# Side-chain changes in an antibody Fv against a DUF6908 protein

The target is a DUF6908 domain-containing protein from Methanosarcina.

Target sequence: MKMRRTIYEMIFARLQQMGIIDESGEMQSDYMKFVSSGLMPLNVDKLASNTIALAHNGKQNGDVMADPDMEVRIYQELRMAEALTFRNDYMGIYQVVYPEPGKYYPKLKKELNDFLSDWLNNIINQSYVLAEKEGE

Starting Fv, numbered sequentially along each chain: VH: EVQLVQSGAEVKKPGESLKISCKGSGYNFTFAWIGWVRQMPGKGLEWMGLILPLFSILEYSPSFQGQVTISADKSITTAYLQWSSLKASDTAMYYCARRDLFQYPRFDSWGQGTLVTVSS VL: DIVMTQTPLSSPVTLGQPASISCRSSQSLLYDKDHNILSWLQQRPGQPPRLLIYEASNRFSGVPDRFSGSGAGTDFTLKISRVEAEDVGVYYCMQSIQLPITFGGGTKVEIK

A model of the two together, with the target as the first chain:
Amino acid sequence: MKMRRTIYEMIFARLQQMGIIDESGEMQSDYMKFVSSGLMPLNVDKLASNTIALAHNGKQNGDVMADPDMEVRIYQELRMAEALTFRNDYMGIYQVVYPEPGKYYPKLKKELNDFLSDWLNNIINQSYVLAEKEGE
Amino acid sequence: EVQLVQSGAEVKKPGESLKISCKGSGYNFTFAWIGWVRQMPGKGLEWMGLILPLFSILEYSPSFQGQVTISADKSITTAYLQWSSLKASDTAMYYCARRDLFQYPRFDSWGQGTLVTVSS
Amino acid sequence: DIVMTQTPLSSPVTLGQPASISCRSSQSLLYDKDHNILSWLQQRPGQPPRLLIYEASNRFSGVPDRFSGSGAGTDFTLKISRVEAEDVGVYYCMQSIQLPITFGGGTKVEIK
């Protein structure tokens, strides 16, 4: 019998499977870097107890450039997570799902969470491993 | 297999509009940039611009800013290159190329090209 | 903008002999300690460009082992160990480390 998860439950589960968040849904380190041979590193930053950033980074004239950077909210008790933002520094784009308290963009929310879920699935399938961590 | 299939050759007159297409298959369209490249007859390659179809995020080469419009339709996995008013100097071969979002940057798949001929 | 300077402009080669093509960039293409974001493209007569070499030295899928890339930083080389008739065409180096994306001027390889 198949069990159906919401996309938000799947995002949470994938963050946990990668070891970014522990069984309680907490990221214990301030920073993690995941690598896979021949692929761009994944940088993970803890922004707050319930918020992390996931990024692939490029360069422009020596400056680090998000390509992309996504902020993710974690709901520990619900065992859910969701995309908050999408940034690409090459294009000067910053998309925000929740621009103000009580307001959100429904189409953007769907698109960003679909993308985030697929991104994490690809990271898992591409055998990324933890290479560096900082803080605790 | 990743494939980029472009629309067919076009013969146009100066001042006419044109929209050519690049349909991607064999990958998730949201996971790759599509770039457009011009090759004038007997000349080298020139990058025109780059689109990420997820949000239609664009960057144009400075040489092509304001000269063309790049767009995409995610529902049919297709990118477009468009002129509002063609000039004879737009006569060239136009290629689309895919850059995967998750790998170090490279353009690993190229369309077959669309020949655009603009003559009176 | 990163300027890509490619030499020679034309490389007539006797069948079965080696060919060597040089590419220089005006800025380093090194992303990190091991990854130079430099590609080599082949364009056979009447065909679209195709990727031969990525990250300076990695052969793309389906590319014969007679093609090899080397170099780092700002100086790169494409070598064809034994030129075959099907290798006739124009070869371009391409940087994609930053925008705008830029190409070398091309090197025409032909059988003399």
């Amino acid at each position: 019998m198949k069990m159906r998860r919401t996309i938000y439950e799947m995002i949470f589960a994938r963050l946990q499977q990668m070891g970014i968040i522990d069984e309680s849904g907490e990221m214990q380190s301030d920073y993690m870097k995941f690598v896979s041979s021949g692929l761009m590193p994944l940088n993970v930053d803890k922004l707050a107890s319930n918020t992390i950033a996931l990024a692939h980074n490029g360069k422009q004239n020596g400056d680090v450039m998000a390509d992309p950077d996504m902020e993710v909210r974690i709901y520990q008790e619900l065992r859910m997570a969701e995309a908050l933002t999408f940034r690409n520094d090459y294009m000067g784009i910053y998309q925000v799902v929740y621009p103000e308290p009580g307001k959100y963009y429904p189409k953007l929310k769907k698109e960003l969470n679909d993308f985030l879920s697929d991104w994490l699935n690809n990271i898992i399938n591409q055998s990324y491993v933890l290479a560096e961590k900082e803080g605790e | 297999e990743v494939q980029l299939v472009q629309s067919g050759a076009e013969v146009k007159k100066p001042g006419e509009s044109l929209k050519i297409s690049c349909k991607g298959s064999g990958y998730n369209f949201t996971f790759a940039w599509i770039g457009w490249v011009r090759q004038m007859p007997g000349k080298g390659l020139e990058w025109m611009g780059l689109i990420l179809p997820l949000f239609s995020i664009l960057e144009y080469s400075p040489s092509f800013q304001g000269q063309v419009t790049i767009s995409a339709d995610k529902s049919i996995t297709t990118a477009y290159l468009q002129w509002s008013s063609l000039k004879a100097s737009d006569t060239a071969m136009y290629y689309c190329a895919r850059r995967d979002l998750f790998q170090y940057p490279r353009f690993d798949s190229w369309g077959q090209g669309t020949l655009v001929t603009v003559s009176s | 903008d990163i300027v890509m300077t490619q030499t020679p402009l034309s490389s007539p080669v006797t069948l079965g002999q080696p060919a060597s093509i040089s590419c220089r960039s005006s800025q380093s293409l090194l992303y990190d300690k091991d990854h130079n974001i430099l590609s080599w493209l082949q364009q056979r007569p009447g065909q679209p460009p195709r990727l031969l070499i990525y990250e300076a030295s990695n052969r793309f899928s389906g590319v014969p082992d007679r093609f090899s890339g080397s170099g780092a930083g700002t100086d790169f080389t494409l070598k064809i160990s034994r030129v075959e008739a099907e290798d006739v065409g124009v070869y371009y180096c391409m940087q994609s480390i930053q925008l705008p994306i830029t190409f070398g001027g091309g090197t025409k390889v032909e059988i003399k």

All structures and binding outcomes described here are computed predictions, not measurements.

Variant 1. Heavy-chain Tyr104His is predicted to underperform the incumbent, the best design so far, which at this point is the starting Fv. In CDR-H3, the tyrosine lies against target loop residues Leu39, Met40 and Pro41, whereas the histidine cannot be placed reliably. A smaller, more polar ring probably suits this nonpolar patch less well.

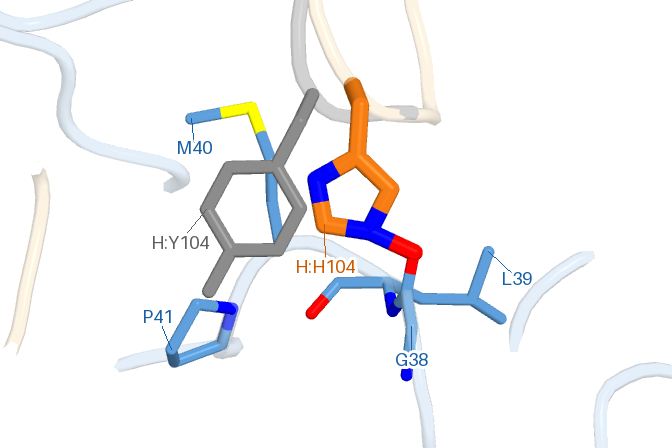
Heavy-chain Tyr104His, with the old side chain in gray, the new one in orange and target Leu39, Met40 and Pro41 in blue. Each close-up shows one of several predicted models, with close polar atoms joined by dashes; the text goes by what most predictions agree on, which may be fewer bonds.

Variant 2. In terms of predicted binding, heavy-chain Trp33Leu is a large improvement, and this variant becomes the incumbent. The CDR-H1 tryptophan contacts target Asn88 and Met91, while the leucine contacts Tyr90 and Met91. Among other shifts, heavy-chain Leu50 gains target Tyr90, and heavy-chain Phe102 exchanges target Asn122 for Pro68 and Phe115. Removing the bulky indole may let several binder loops settle against hydrophobic surface.

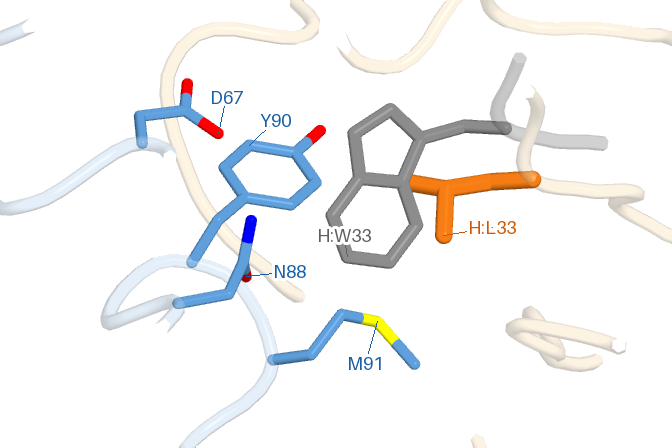
Heavy-chain Trp33Leu with target Asp67, Asn88, Tyr90 and Met91.

Variant 3. Per the model, heavy-chain Leu58Trp probably leaves recognition of the target intact, and the incumbent stays. At this CDR-H2 position both side chains only graze target Met91, so the larger ring appears to add no useful packing.

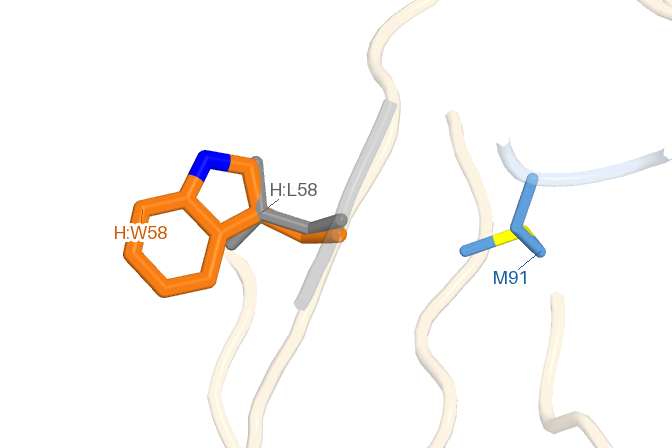
Heavy-chain Leu58Trp with target Met91.

Variant 4. Set against the incumbent, heavy-chain Arg99Gly underperforms in the prediction. The CDR-H3 arginine forms a salt bridge with target Asp67, while glycine makes no lasting contact. Heavy-chain Leu33 also loses target Tyr90 and Met91, although some contacts form elsewhere. The cost could reflect the lost charge pair or a looser loop that disturbs nearby packing.

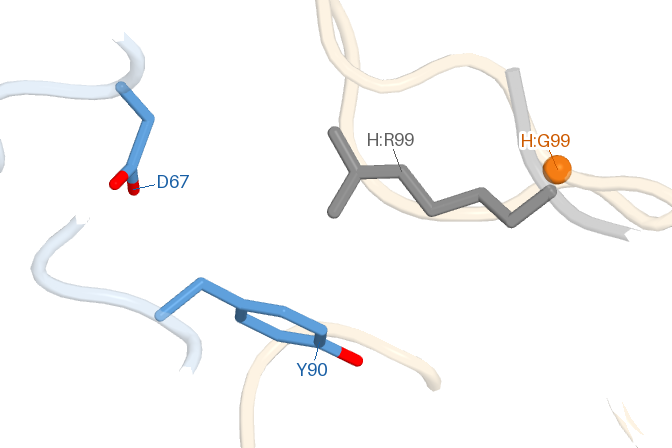
Heavy-chain Arg99Gly with target Asp67 and Tyr90.

Variant 5. For modelled binding, heavy-chain Leu58Ala is an improvement over the incumbent and is carried forward with Trp33Leu. Alanine, like leucine, only brushes target Met91, so its own contacts do not explain the gain. Elsewhere, heavy-chain Leu52 now meets target Phe86 and Met91, and light-chain Leu99 also reaches Met91. Since tryptophan is neutral here, a small side chain may help indirectly by letting these residues close in.

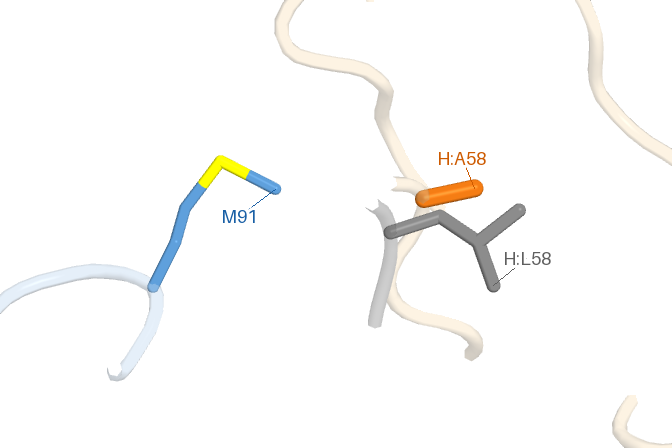
Heavy-chain Leu58Ala with target Met91.

Variant 6. The model suggests that heavy-chain Leu50Val leaves recognition about the same, and the change is not kept. The CDR-H2 leucine touches target Tyr90 and Met91, while the shorter valine reaches only Met91. The lost contact seems dispensable, perhaps because other binder residues also cover that tyrosine.

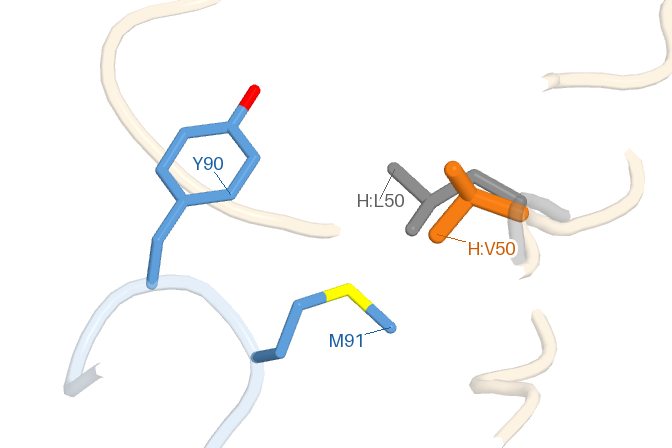
Heavy-chain Leu50Val with target Tyr90 and Met91.

Variant 7. Heavy-chain Phe102Tyr is predicted to match the incumbent, which stays. The CDR-H3 phenylalanine sits against target His56, Pro68, Phe115 and Trp119. Tyrosine instead lies along the target helix at Phe115, Asp118, Trp119 and Asn122, hydrogen bonding to Asp118 and the Trp119 backbone. These bonds may simply offset the lost packing and the cost of taking a hydroxyl out of water.

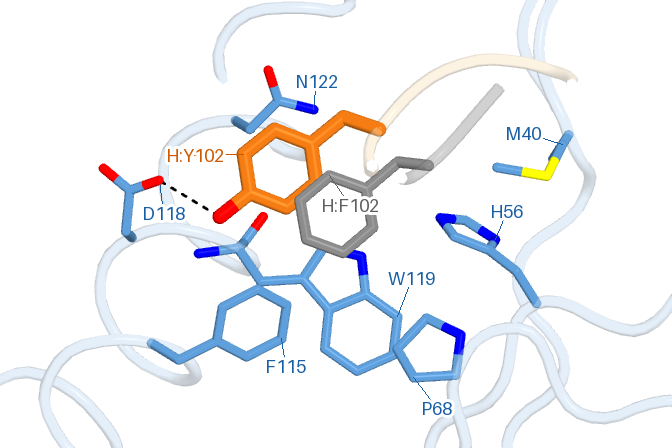
Heavy-chain Phe102Tyr with target His56, Pro68, Phe115, Asp118, Trp119 and Asn122.

Variant 8. In terms of computed binding, heavy-chain Arg99His is neither a gain nor a loss, and arginine is retained. Histidine gives up the salt bridge to target Asp67 and makes only glancing contact with target Tyr90. The charge pair therefore looks nonessential, and the earlier glycine penalty more likely reflects lost bulk or added flexibility.

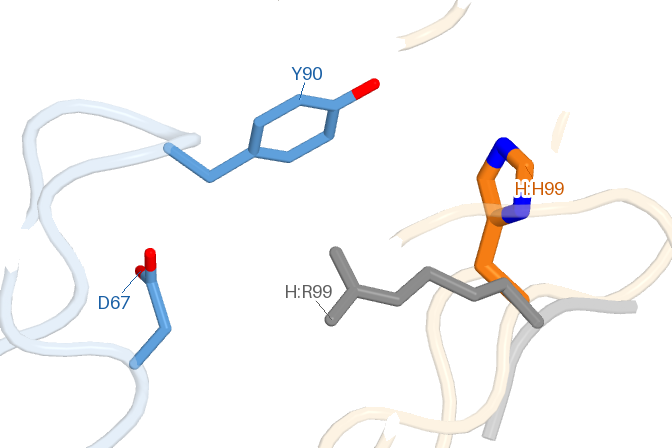
Heavy-chain Arg99His with target Asp67 and Tyr90.

Variant 9. Per the model, heavy-chain Leu50Phe probably impairs recognition, so leucine remains. Both residues contact target Tyr90 and Met91, but with phenylalanine, heavy-chain Leu52 loses target Met91 while light-chain Tyr31 gains target Met40. The neutral valine variant loses that same Met91 contact, so crowding by the rigid ring is the more plausible cause.

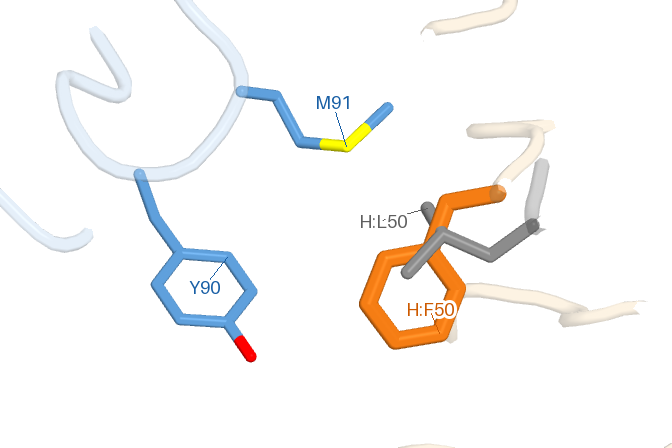
Heavy-chain Leu50Phe with target Tyr90 and Met91.

Variant 10. Light-chain Ile97Phe stands level with the incumbent in the prediction and is not adopted. Both CDR-L3 residues rest against target Gln60, and phenylalanine adds a hydrogen bond to it through its own backbone. Light-chain Gln27 gains a hydrogen bond to target Asn61, while light-chain Gln98 loses one to target Gln60. The polar contacts seem to rearrange without net benefit.

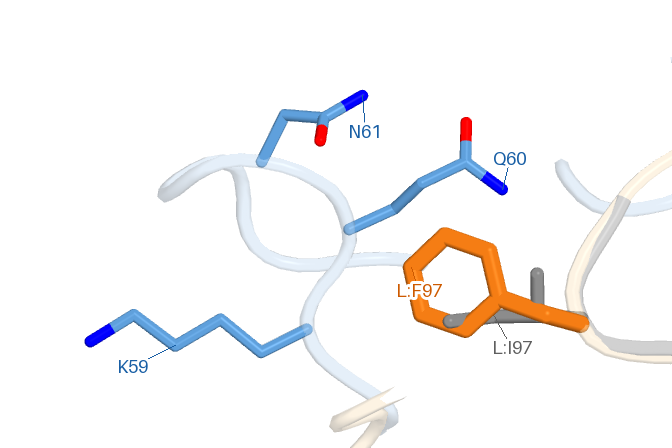
Light-chain Ile97Phe with target Lys59, Gln60 and Asn61.

Variant 11. For expected binding, light-chain Gln98Ala is neither a step forward nor a step back, and the incumbent stays. The glutamine hydrogen bonds to target Gln60, whereas alanine only skims target Gln60 and Tyr90. A bond between two flexible amides may be worth little when water can satisfy both.

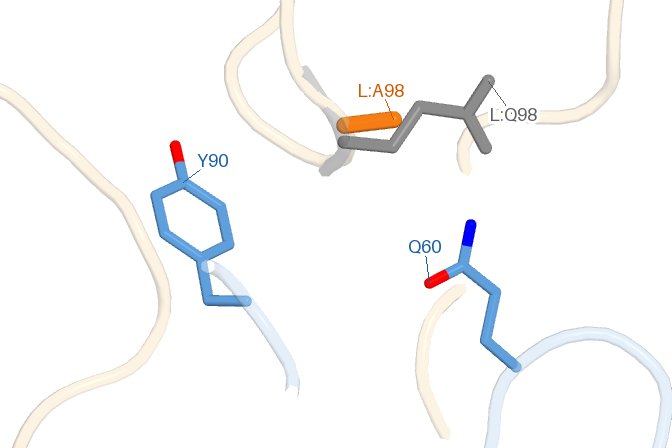
Light-chain Gln98Ala with target Gln60 and Tyr90.

Variant 12. According to the model, heavy-chain Phe102Met probably preserves recognition, and phenylalanine is retained. Methionine keeps target Pro68 and Trp119 but loses His56 and Phe115, while heavy-chain Tyr104 regains target Leu39. Together with the tyrosine result, this suggests that a large, mostly nonpolar side chain suffices, with or without a ring.

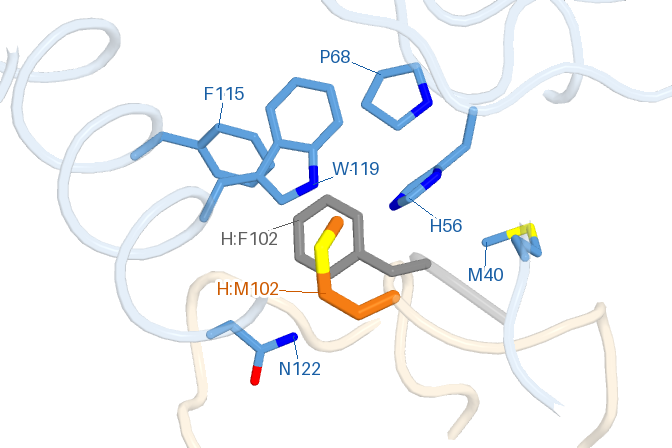
Heavy-chain Phe102Met with target His56, Pro68, Phe115 and Trp119.

Variant 13. Heavy-chain Phe55Tyr is predicted to underperform the incumbent and is dropped. The CDR-H2 phenylalanine sits between target strand residues Phe86, Ile93 and Gln95 and helix residues Leu108 and Leu112. Tyrosine loses Ile93, and both heavy-chain Leu52 and light-chain Leu99 lose target Met91. The hydroxyl probably adds too much length or polarity for this largely hydrophobic site.

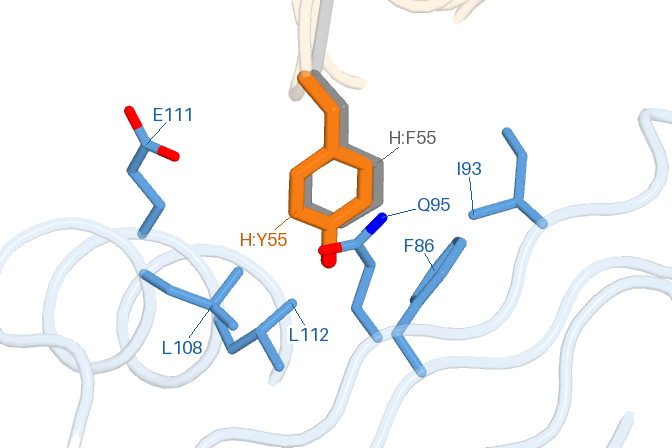
Heavy-chain Phe55Tyr with target Phe86, Ile93, Gln95, Leu108 and Leu112.

Variant 14. In terms of predicted binding, heavy-chain Phe31Tyr brings neither gain nor loss, leaving the incumbent in place. The CDR-H1 phenylalanine covers target helix residues Phe115, Asp118, Trp119 and Asn122. Tyrosine keeps Phe115 and Asp118 and hydrogen bonds to the latter. As at heavy-chain position 102, a new polar bond appears to balance lost packing.

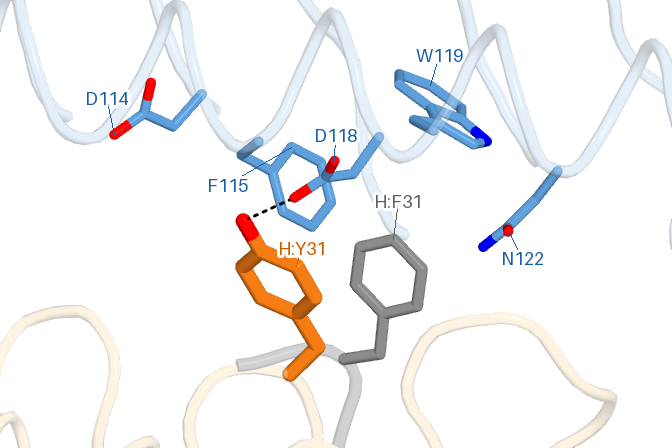
Heavy-chain Phe31Tyr with target Phe115, Asp118, Trp119 and Asn122.

Variant 15. Per the model, heavy-chain Phe55Leu probably enhances recognition, and this variant becomes the incumbent. Leucine keeps target Phe86 but gives up Ile93, Gln95, Leu108 and Leu112. Heavy-chain Leu54 gains target Glu111, and heavy-chain Arg99 loses its salt bridge to target Asp67. The contacts alone do not explain the gain. Given the tyrosine result, a smaller nonpolar side chain may fit here with less strain.

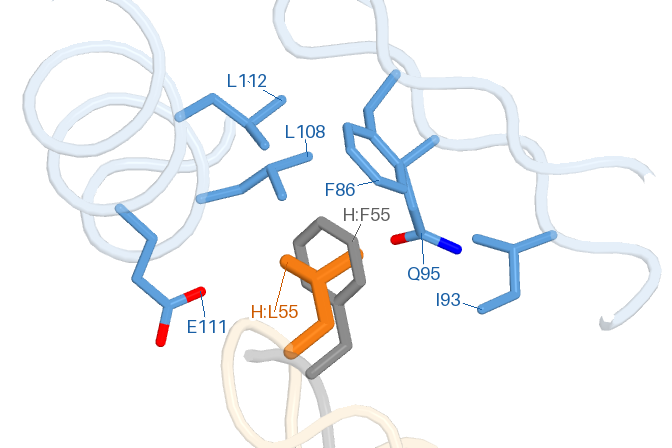
Heavy-chain Phe55Leu with target Phe86, Ile93, Gln95, Leu108, Glu111 and Leu112.

The best design overall carries heavy-chain Trp33Leu, Phe55Leu and Leu58Ala. It is predicted to bind far better than the starting Fv, and its interface is modelled with confidence.

Final Fv: VH: EVQLVQSGAEVKKPGESLKISCKGSGYNFTFALIGWVRQMPGKGLEWMGLILPLLSIAEYSPSFQGQVTISADKSITTAYLQWSSLKASDTAMYYCARRDLFQYPRFDSWGQGTLVTVSS VL: DIVMTQTPLSSPVTLGQPASISCRSSQSLLYDKDHNILSWLQQRPGQPPRLLIYEASNRFSGVPDRFSGSGAGTDFTLKISRVEAEDVGVYYCMQSIQLPITFGGGTKVEIK

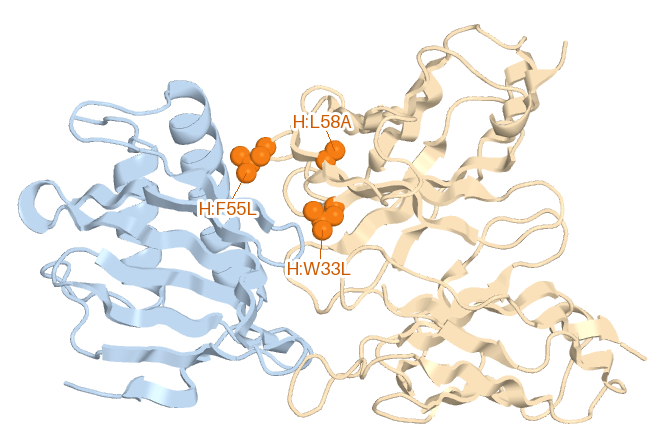
The final complex, with the target in pale blue, the binder in pale orange and the side chains that differ from the start as orange spheres.

Against this target, the predictions favor a mainly hydrophobic interface carried by the heavy chain. Heavy-chain Leu33 and Leu50, with light-chain Leu99, cover the target loop at Tyr90 and Met91, while heavy-chain Leu52, Leu54 and Leu55 gather around target Phe86. Medium-sized aliphatic side chains do best at heavy-chain positions 33, 50 and 55, as does alanine at 58. Heavy-chain positions 31 and 102 meet the target helix around Phe115 and accept large, mostly nonpolar residues: phenylalanine or tyrosine at either, and also methionine at 102. Heavy-chain Tyr104 covers target Met40.

In the heavy chain, the predictions disfavor tryptophan at 33, phenylalanine at 50, aromatic rings at 55 (especially tyrosine), histidine at 104 and glycine at 99. Hydrogen bonds to target Gln60 or Asp118 and the salt bridge to target Asp67 come and go with little apparent effect, so the fit of nonpolar side chains is expected to matter more than additional polar contacts.